The target is carboxymuconolactone decarboxylase from Bacillota.

Target sequence: MAITDFSKEYHESMFPGYESKFLETDPEFIEFFYNFAFDEVVKQDNLDDHTRMIAIIATLIGCRGIDEFKAIVPAALNFGVTPVEVKEIVYQSVVYLGIGRVFPFLKIYNFICNICIC

Starting minibinder: PSLDELAEMMEDQAEELADYAANSDDEQFIGILTSQMVHNLNKVADRIEAEGVEELSEEGYEILERVIRTLQRIPPSEGADALLARVRELRARA

Predicted complex (target, then binder):
């Protein structure tokens, strides 16, 4: 099966001008993942993209997904999640996860802002 | 923001990424950040072109020279190389 046009367009909206190297190393997995995550799930359309990105960010903090957080934060900004909103999500996570789990996410978020935000 | 402030934003973002890339081996993250920076700085360049490069002050032109040198330190990519060429063209018209 091939990556759908909808998946490609959604991925491009998240990551303008970027292609994952996993397309070269794990093409079958990427095809399945993209078509599920960026086509089938998105087309359920009960969450707008702004809300969807907020939920994804909170989930990644909760499961210690720092590498995926690094990728998703720029994508969330592209869908109109604001820098203040992302920081509040990180702050809010502390009361449920503790500062030790959350602090690395705050550090990397502050760095991303220096590059992606004026 | 003024055109000089837009040029400063280009310099600040490019310098931050160039410094990170020189001190990190996280190639995927550098790639994502580079693509995002290129996307953002092309929008800034669009605005400078639309308002006219001649509206930059002498300081603004000097900032563009520093942007050019900084972009040369970022790992090569199609998008980064195209952005560098574009900023060179803007500076040359000024």
């Amino acid at each position: 099966m091939a990556i759908t046009d909808f998946s490609k367009e959604y991925h491009e909206s998240m990551f303008p001008g970027y292609e994952s190297k996993f397309l070269e190393t794990d093409p079958e997995f990427i095809e399945f993942f993209y078509n599920f995550a960026f086509d089938e799930v998105v087309k359920q359309d009960n969450l707008d993209d702004h809300t969807r990105m907020i939920a994804i960010i909170a989930t990644l903090i909760g499961c210690r997904g720092i590498d995926e957080f690094k990728a998703i934060v720029p994508a969330a900004l592209n869908f109109g999640v604001t820098p203040v909103e992302v920081k509040e999500i990180v702050y809010q996570s502390v009361v449920y996860l503790g500062i030790g789990r959350v602090f690395p996410f705050l550090k990397i978020y502050n760095f991303i802002c220096n590059i992606c935000i004026c | 923001p003024s055109l000089d402030e837009l040029a400063e934003m280009m310099e600040d973002q490019a310098e931050e990424l160039a410094d990170y890339a020189a001190n990190s081996d996280d190639e995927q993250f550098i790639g994502i950040l580079t693509s995002q920076m290129v996307h953002n700085l092309n929008k800034v360049a669009d605005r400078i072109e639309a308002e006219g490069v001649e509206e930059l002050s002498e300081e603004g032109y000097e900032i563009l020279e520093r942007v050019i040198r900084t972009l040369q330190r970022i790992p090569p990519s199609e998008g980064a190389d195209a952005l560098l060429a574009r900023v060179r063209e803007l500076r040359a018209r000024a």

All structures and binding changes described here are computed predictions, not experimental observations.

With Met9Tyr, Phe29Glu and Ser35Tyr in the binder, predicted binding drops sharply. No reliable pose emerges, so only the old contacts offer clues. Met9 rests on target Cys118, Phe29 covers target Lys70, Ile108, Phe111 and Ile112, and Ser35 hydrogen-bonds to the backbone of target Gly17. A charge in a mostly greasy patch or a ring in place of a small serine could each be costly.

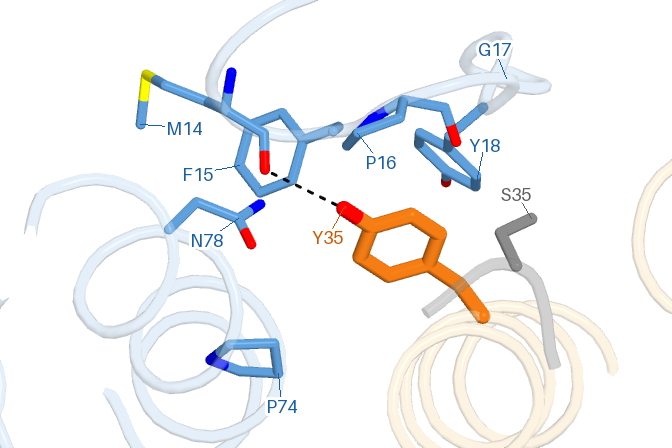
Ser35Tyr near target Pro16, Gly17 and Tyr18, with the old side chain gray, the new one orange and target residues blue. Here and below, any dashes link polar atoms that lie close in one sampled model; the description keeps to bonds found in a majority of the models.

All told, the Gln28Ile and Leu33Tyr variant is predicted to bind much more weakly. It too cannot be placed with confidence. Gln28 only grazes target Tyr18 and Phe22, whereas Leu33, also on the binder's second helix, sits against target Phe111 and Ile115. Tyrosine may be too bulky or polar there, though the two mutations cannot be separated.

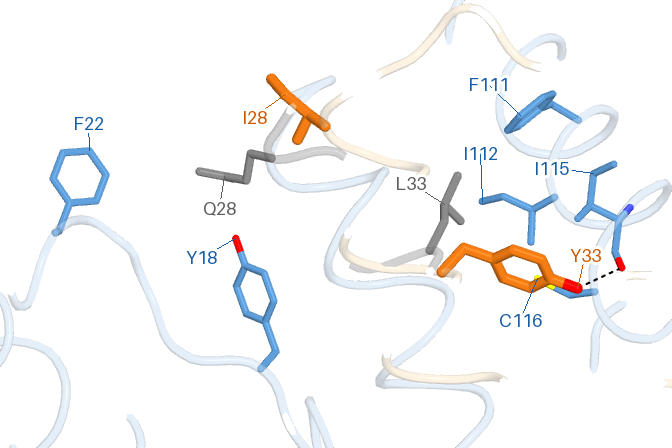
Leu33Tyr and Gln28Ile with target Tyr18, Phe22, Phe111 and Ile115.

Glu16Leu is a predicted improvement on the starting design and becomes the current lead. On the binder's first helix, Glu16 lies against target Asn114 and Ile115, and leucine keeps only the Ile115 contact. A nonpolar side chain plausibly suits that isoleucine better than a carboxylate does.

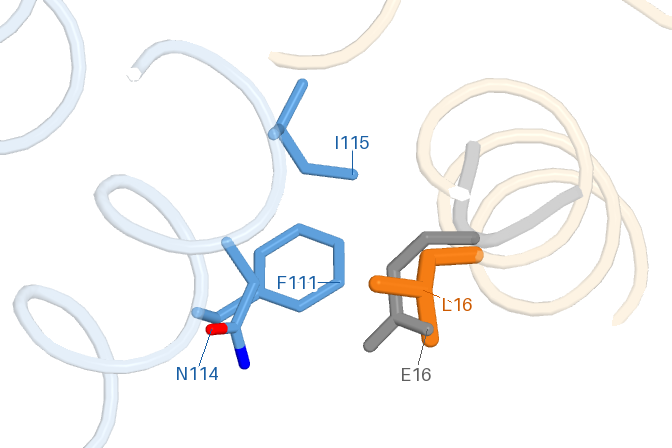
Glu16Leu beside target Phe111, Asn114 and Ile115.

Adding Tyr20Leu, Ser35Asn and Asn40Glu sends predicted binding steeply down. No dependable pose is found. In the current lead, Tyr20 leans on target Phe111, Ser35 bonds to target Gly17, and Asn40 has no stable partner. Losing the aromatic pairing or disturbing the serine's hydrogen bond may be responsible.

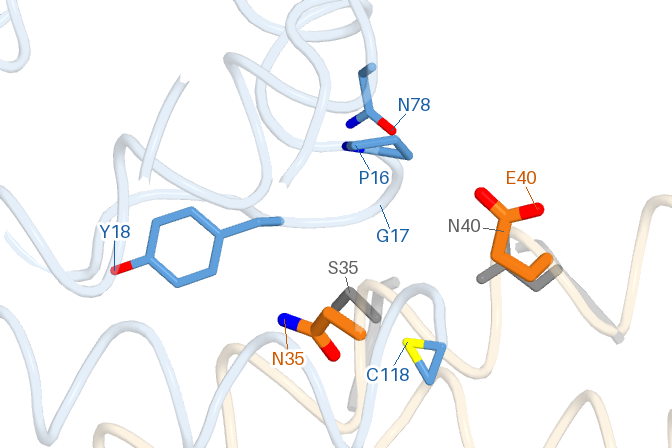
Ser35Asn and Asn40Glu with target Gly17, Tyr18, Asn78 and Cys118.

The Gln13Leu and Ser35Leu variant is expected to bind far more weakly. Its placement is uncertain. Gln13 and Ser35 hydrogen-bond to the target backbone at Asn114 and Gly17 respectively, and a leucine side chain can do neither job, which may leave those backbone groups without partners.

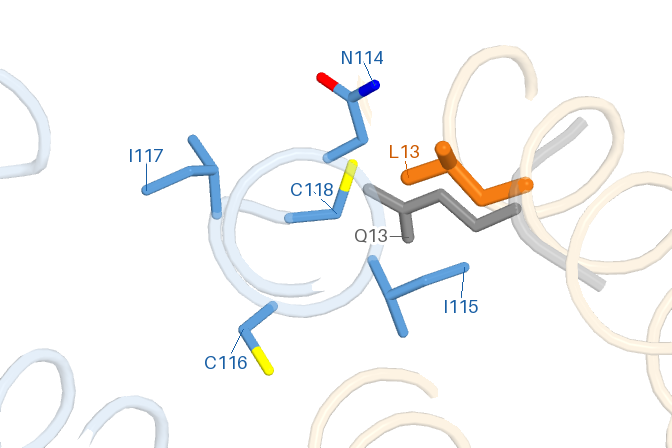
Gln13Leu beside target residues Asn114 to Cys118.

Met9Leu, Gln28Ser and Leu33Gln together are a large predicted regression from the current lead. Again there is no trustworthy pose. Met9 and Gln28 only brush the target, so suspicion falls on putting a polar amide where Leu33 meets target Ile115, although that remains an inference.

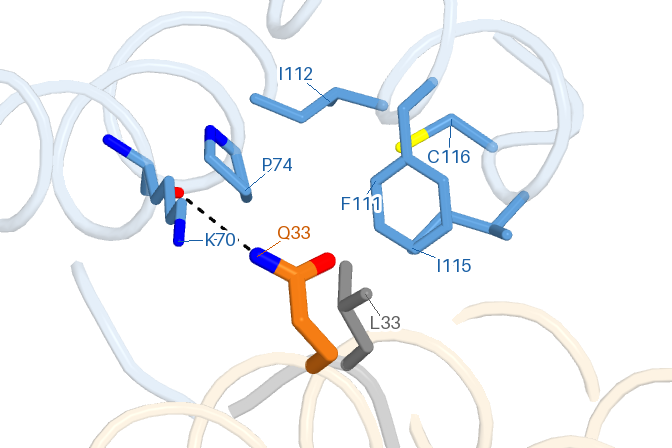
Leu33Gln among target Pro74, Phe111, Ile112 and Ile115.

With Leu6Ile, Met10Lys and Phe29Leu, predicted binding rises sharply, and this variant becomes the current lead. Position 6 stays off the target. Met10 has no lasting contact, but Lys10 hydrogen-bonds to the backbone of target Ile117 and lies along Cys118. Leu29 keeps target Lys70 and Ile112 while giving up Ile108 and Phe111. Binder Met9, Leu33 and Gln36 also pick up target Ile117, Phe111 and Cys116 respectively. The lysine may anchor the end of the target chain and the smaller leucine may let the helix settle, but the credit is shared.

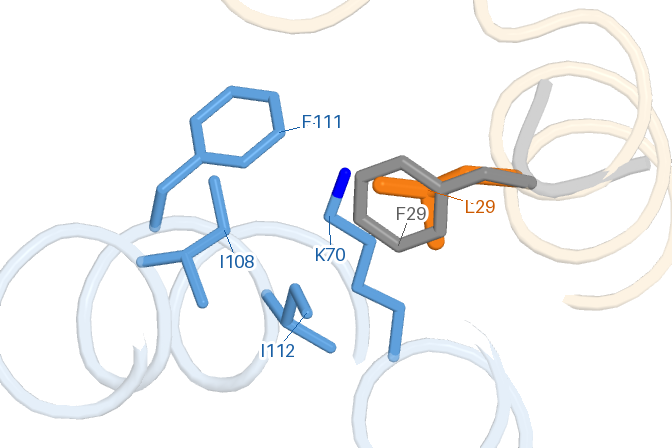
Phe29Leu with target Lys70, Ile108, Phe111 and Ile112.

Taken together, Leu29Tyr, Gly31Arg and Ser35Val give a variant predicted to bind much more weakly. Tyr29 keeps the leucine's partners. Arg31 reaches target Tyr18 and the Glu19 backbone but brings its charge close to target Lys21. Val35 touches target Gly17 and Tyr18 without the serine's hydrogen bond, and binder Gln13 loses its bond to target Ile117. Repulsion and lost backbone bonds may outweigh the new contacts.

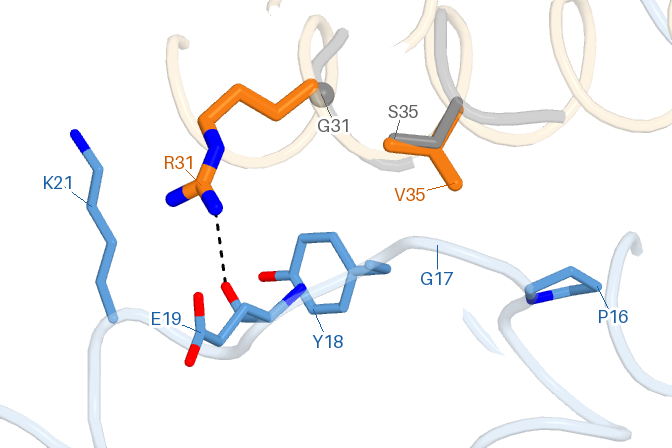
Ser35Val and Gly31Arg along target Gly17, Tyr18, Glu19 and Lys21.

Lys10Ile with Asp26Ala is a predicted step back from the current lead. Ile10 still touches target Cys118 but cannot bond to the Ile117 backbone. Asp26, in a binder loop, forms a salt bridge with target Lys70 despite the nearby target Asp67, and alanine makes no steady contact. Binder Leu33 also slips off target Phe111. Either missing polar link could explain the loss.

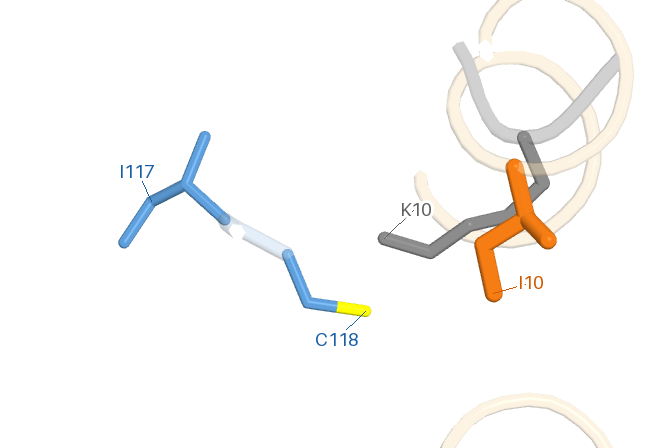
Lys10Ile beside target Ile117 and Cys118.

Under Asn40Gln, predicted binding stays about where it is, and the current lead is kept. Both amides bond to the backbone of target Cys116 and rest on Cys118, so the extra length seems to be absorbed with only small shifts in neighboring contacts.

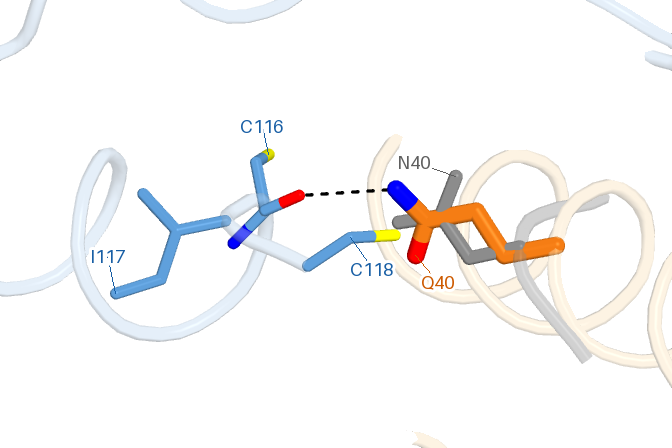
Asn40Gln with target Cys116, Ile117 and Cys118.

Overall, the Lys10Glu and Gly31Phe variant is modelled as binding far more weakly. Glu10 loses the bond to target Ile117 and hardly reaches Cys118, while binder Asn40 and Gln36 let go of target Cys116. Phe31 gains packing on target Tyr18. Glutamate cannot donate a hydrogen bond as lysine does, which may loosen this end of the interface, though added bulk at position 31 could also contribute.

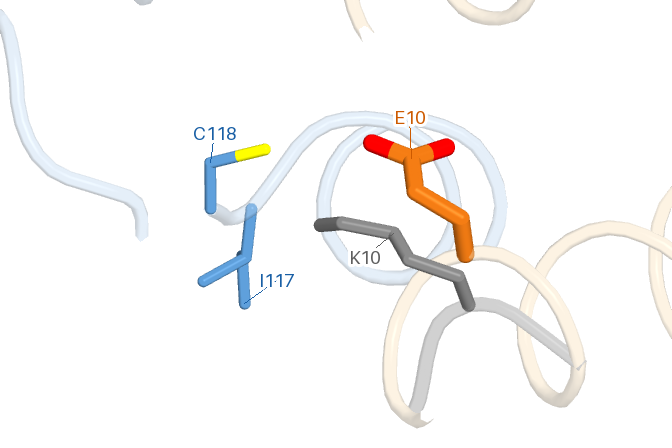
Lys10Glu next to target Ile117 and Cys118.

Asn40Arg amounts to no real predicted change from the current lead and is not kept. Arginine trades the bond to target Cys116 for one to target Asn78 and stays against Cys118. The position appears to accept polar donors of different lengths.

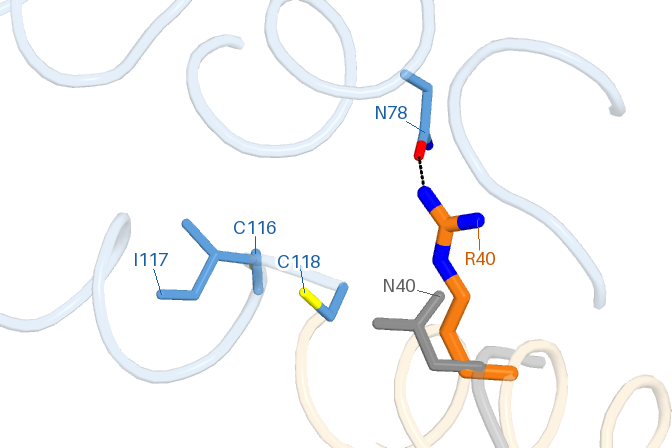
Asn40Arg with target Asn78, Cys116 and Cys118.

With Ile32Leu and Gln36Ile, predicted binding goes down. Ile32 fits among target Phe15, Tyr18, Ala71 and Pro74, whereas leucine reaches only Tyr18 and Ala71. Ile36 gains target Pro74 but forfeits the glutamine's hydrogen bond to Asn78, and binder Ser35 loses its bond to target Gly17. Side-chain shape and polarity may both matter here.

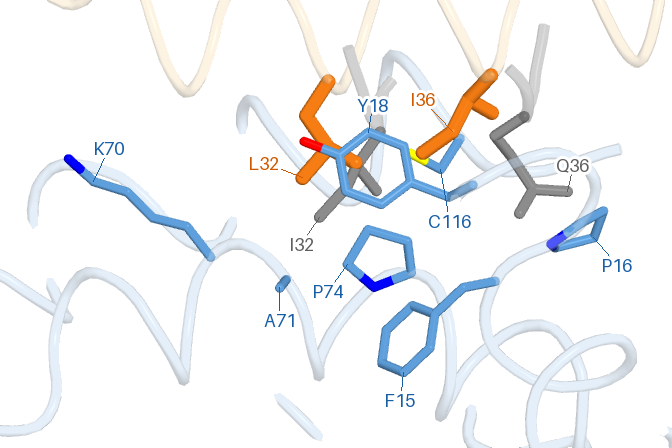
Ile32Leu and Gln36Ile with target Phe15, Tyr18, Ala71, Pro74 and Cys116.

On balance, the Asp26Glu variant is predicted to bind no differently, so Asp26 stays. Glutamate keeps both the salt bridge to target Lys70 and the unfavorable proximity to Asp67. It adds packing on Lys70, perhaps offset by binder Leu33 leaving target Phe111.

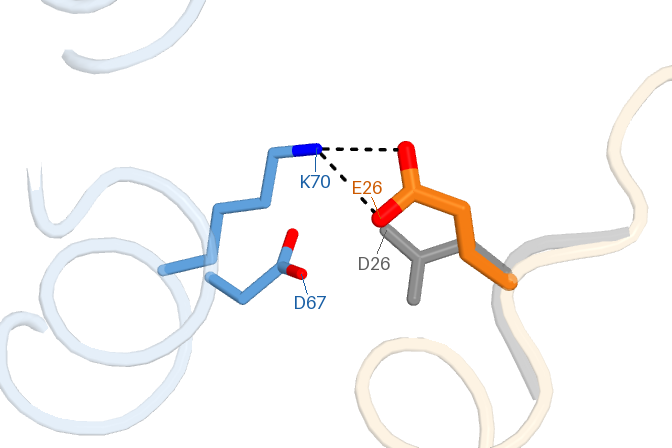
Asp26Glu with target Asp67 and Lys70.

Leu33Lys is a major predicted regression from the current lead. Lysine keeps target Ile115 but leaves Phe111 for Pro74 and Cys116, and binder Lys10 loses its hold on target Ile117 and Cys118. As a lone mutation, it supports the idea that this nonpolar site disfavors polar groups, in line with the tyrosine and glutamine variants.

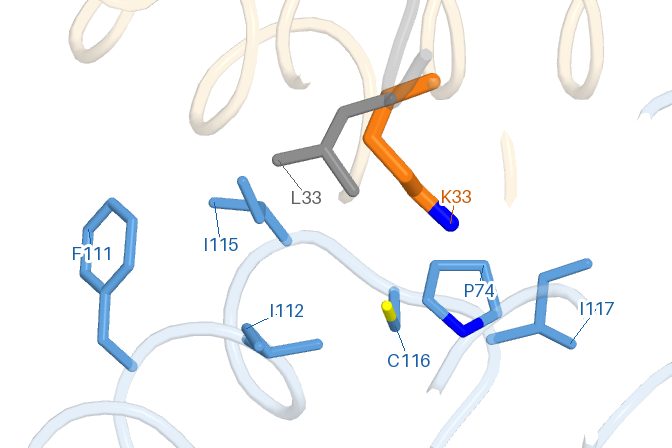
Leu33Lys among target Pro74, Phe111, Ile115 and Cys116.

With Pro1Ser and Pro75Asp, predicted binding goes up, and the variant becomes the current lead. Both positions lie in binder loops and have no steady target contact before or after. Binder Met37 gains target Ile115, while Met9 and Lys10 lose packing on target Ile117 and Cys118 respectively. The contacts do not explain the gain.

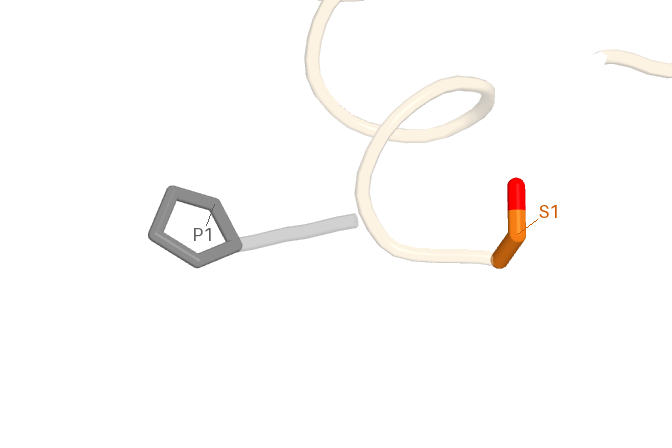
Pro1Ser, with the old binder laid onto the new pose and no target residue close enough to draw.

This last lead is the best design overall, carrying Pro1Ser, Leu6Ile, Met10Lys, Glu16Leu, Phe29Leu and Pro75Asp. It has a confidently modelled interface and is predicted to bind far better than the starting design.

Final sequence: SSLDEIAEMKEDQAELLADYAANSDDEQLIGILTSQMVHNLNKVADRIEAEGVEELSEEGYEILERVIRTLQRIDPSEGADALLARVRELRARA

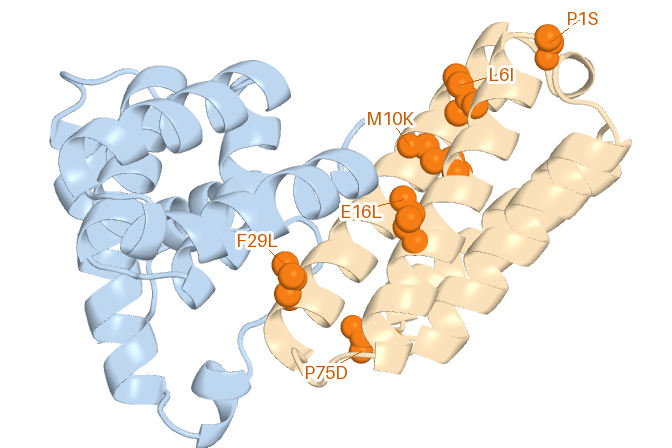
The final complex, with the target pale blue, the binder pale orange and the side chains that differ from the start as orange spheres.

The predictions favor a binder with a nonpolar core of moderate-sized side chains: Leu29 against target Lys70 and Ile112, Ile32 among target Phe15, Tyr18, Ala71 and Pro74, and Leu33 on target Phe111 and Ile115. Binder Tyr20 and Met37 extend that cover. Leucine is preferred to glutamate at binder position 16, although it is not a steady contact in the final model.

Around the core, they favor hydrogen-bond donors facing the target backbone: Lys10 and Gln13 toward the target's Asn114 to Ile117 stretch, and a small Ser35 toward target Gly17. Binder Gln36 pairs with target Asn78, either acid serves at position 26 opposite target Lys70, and position 40 accepts asparagine, glutamine or arginine.

The clearest thing to avoid is a charged or polar residue at binder position 33. Variants that replace Ser35, Lys10 or Gln13, enlarge Gly31, or put glutamate or tyrosine at position 29 also score lower in predicted binding, though each of those mutations comes with others, so its own cost is less certain.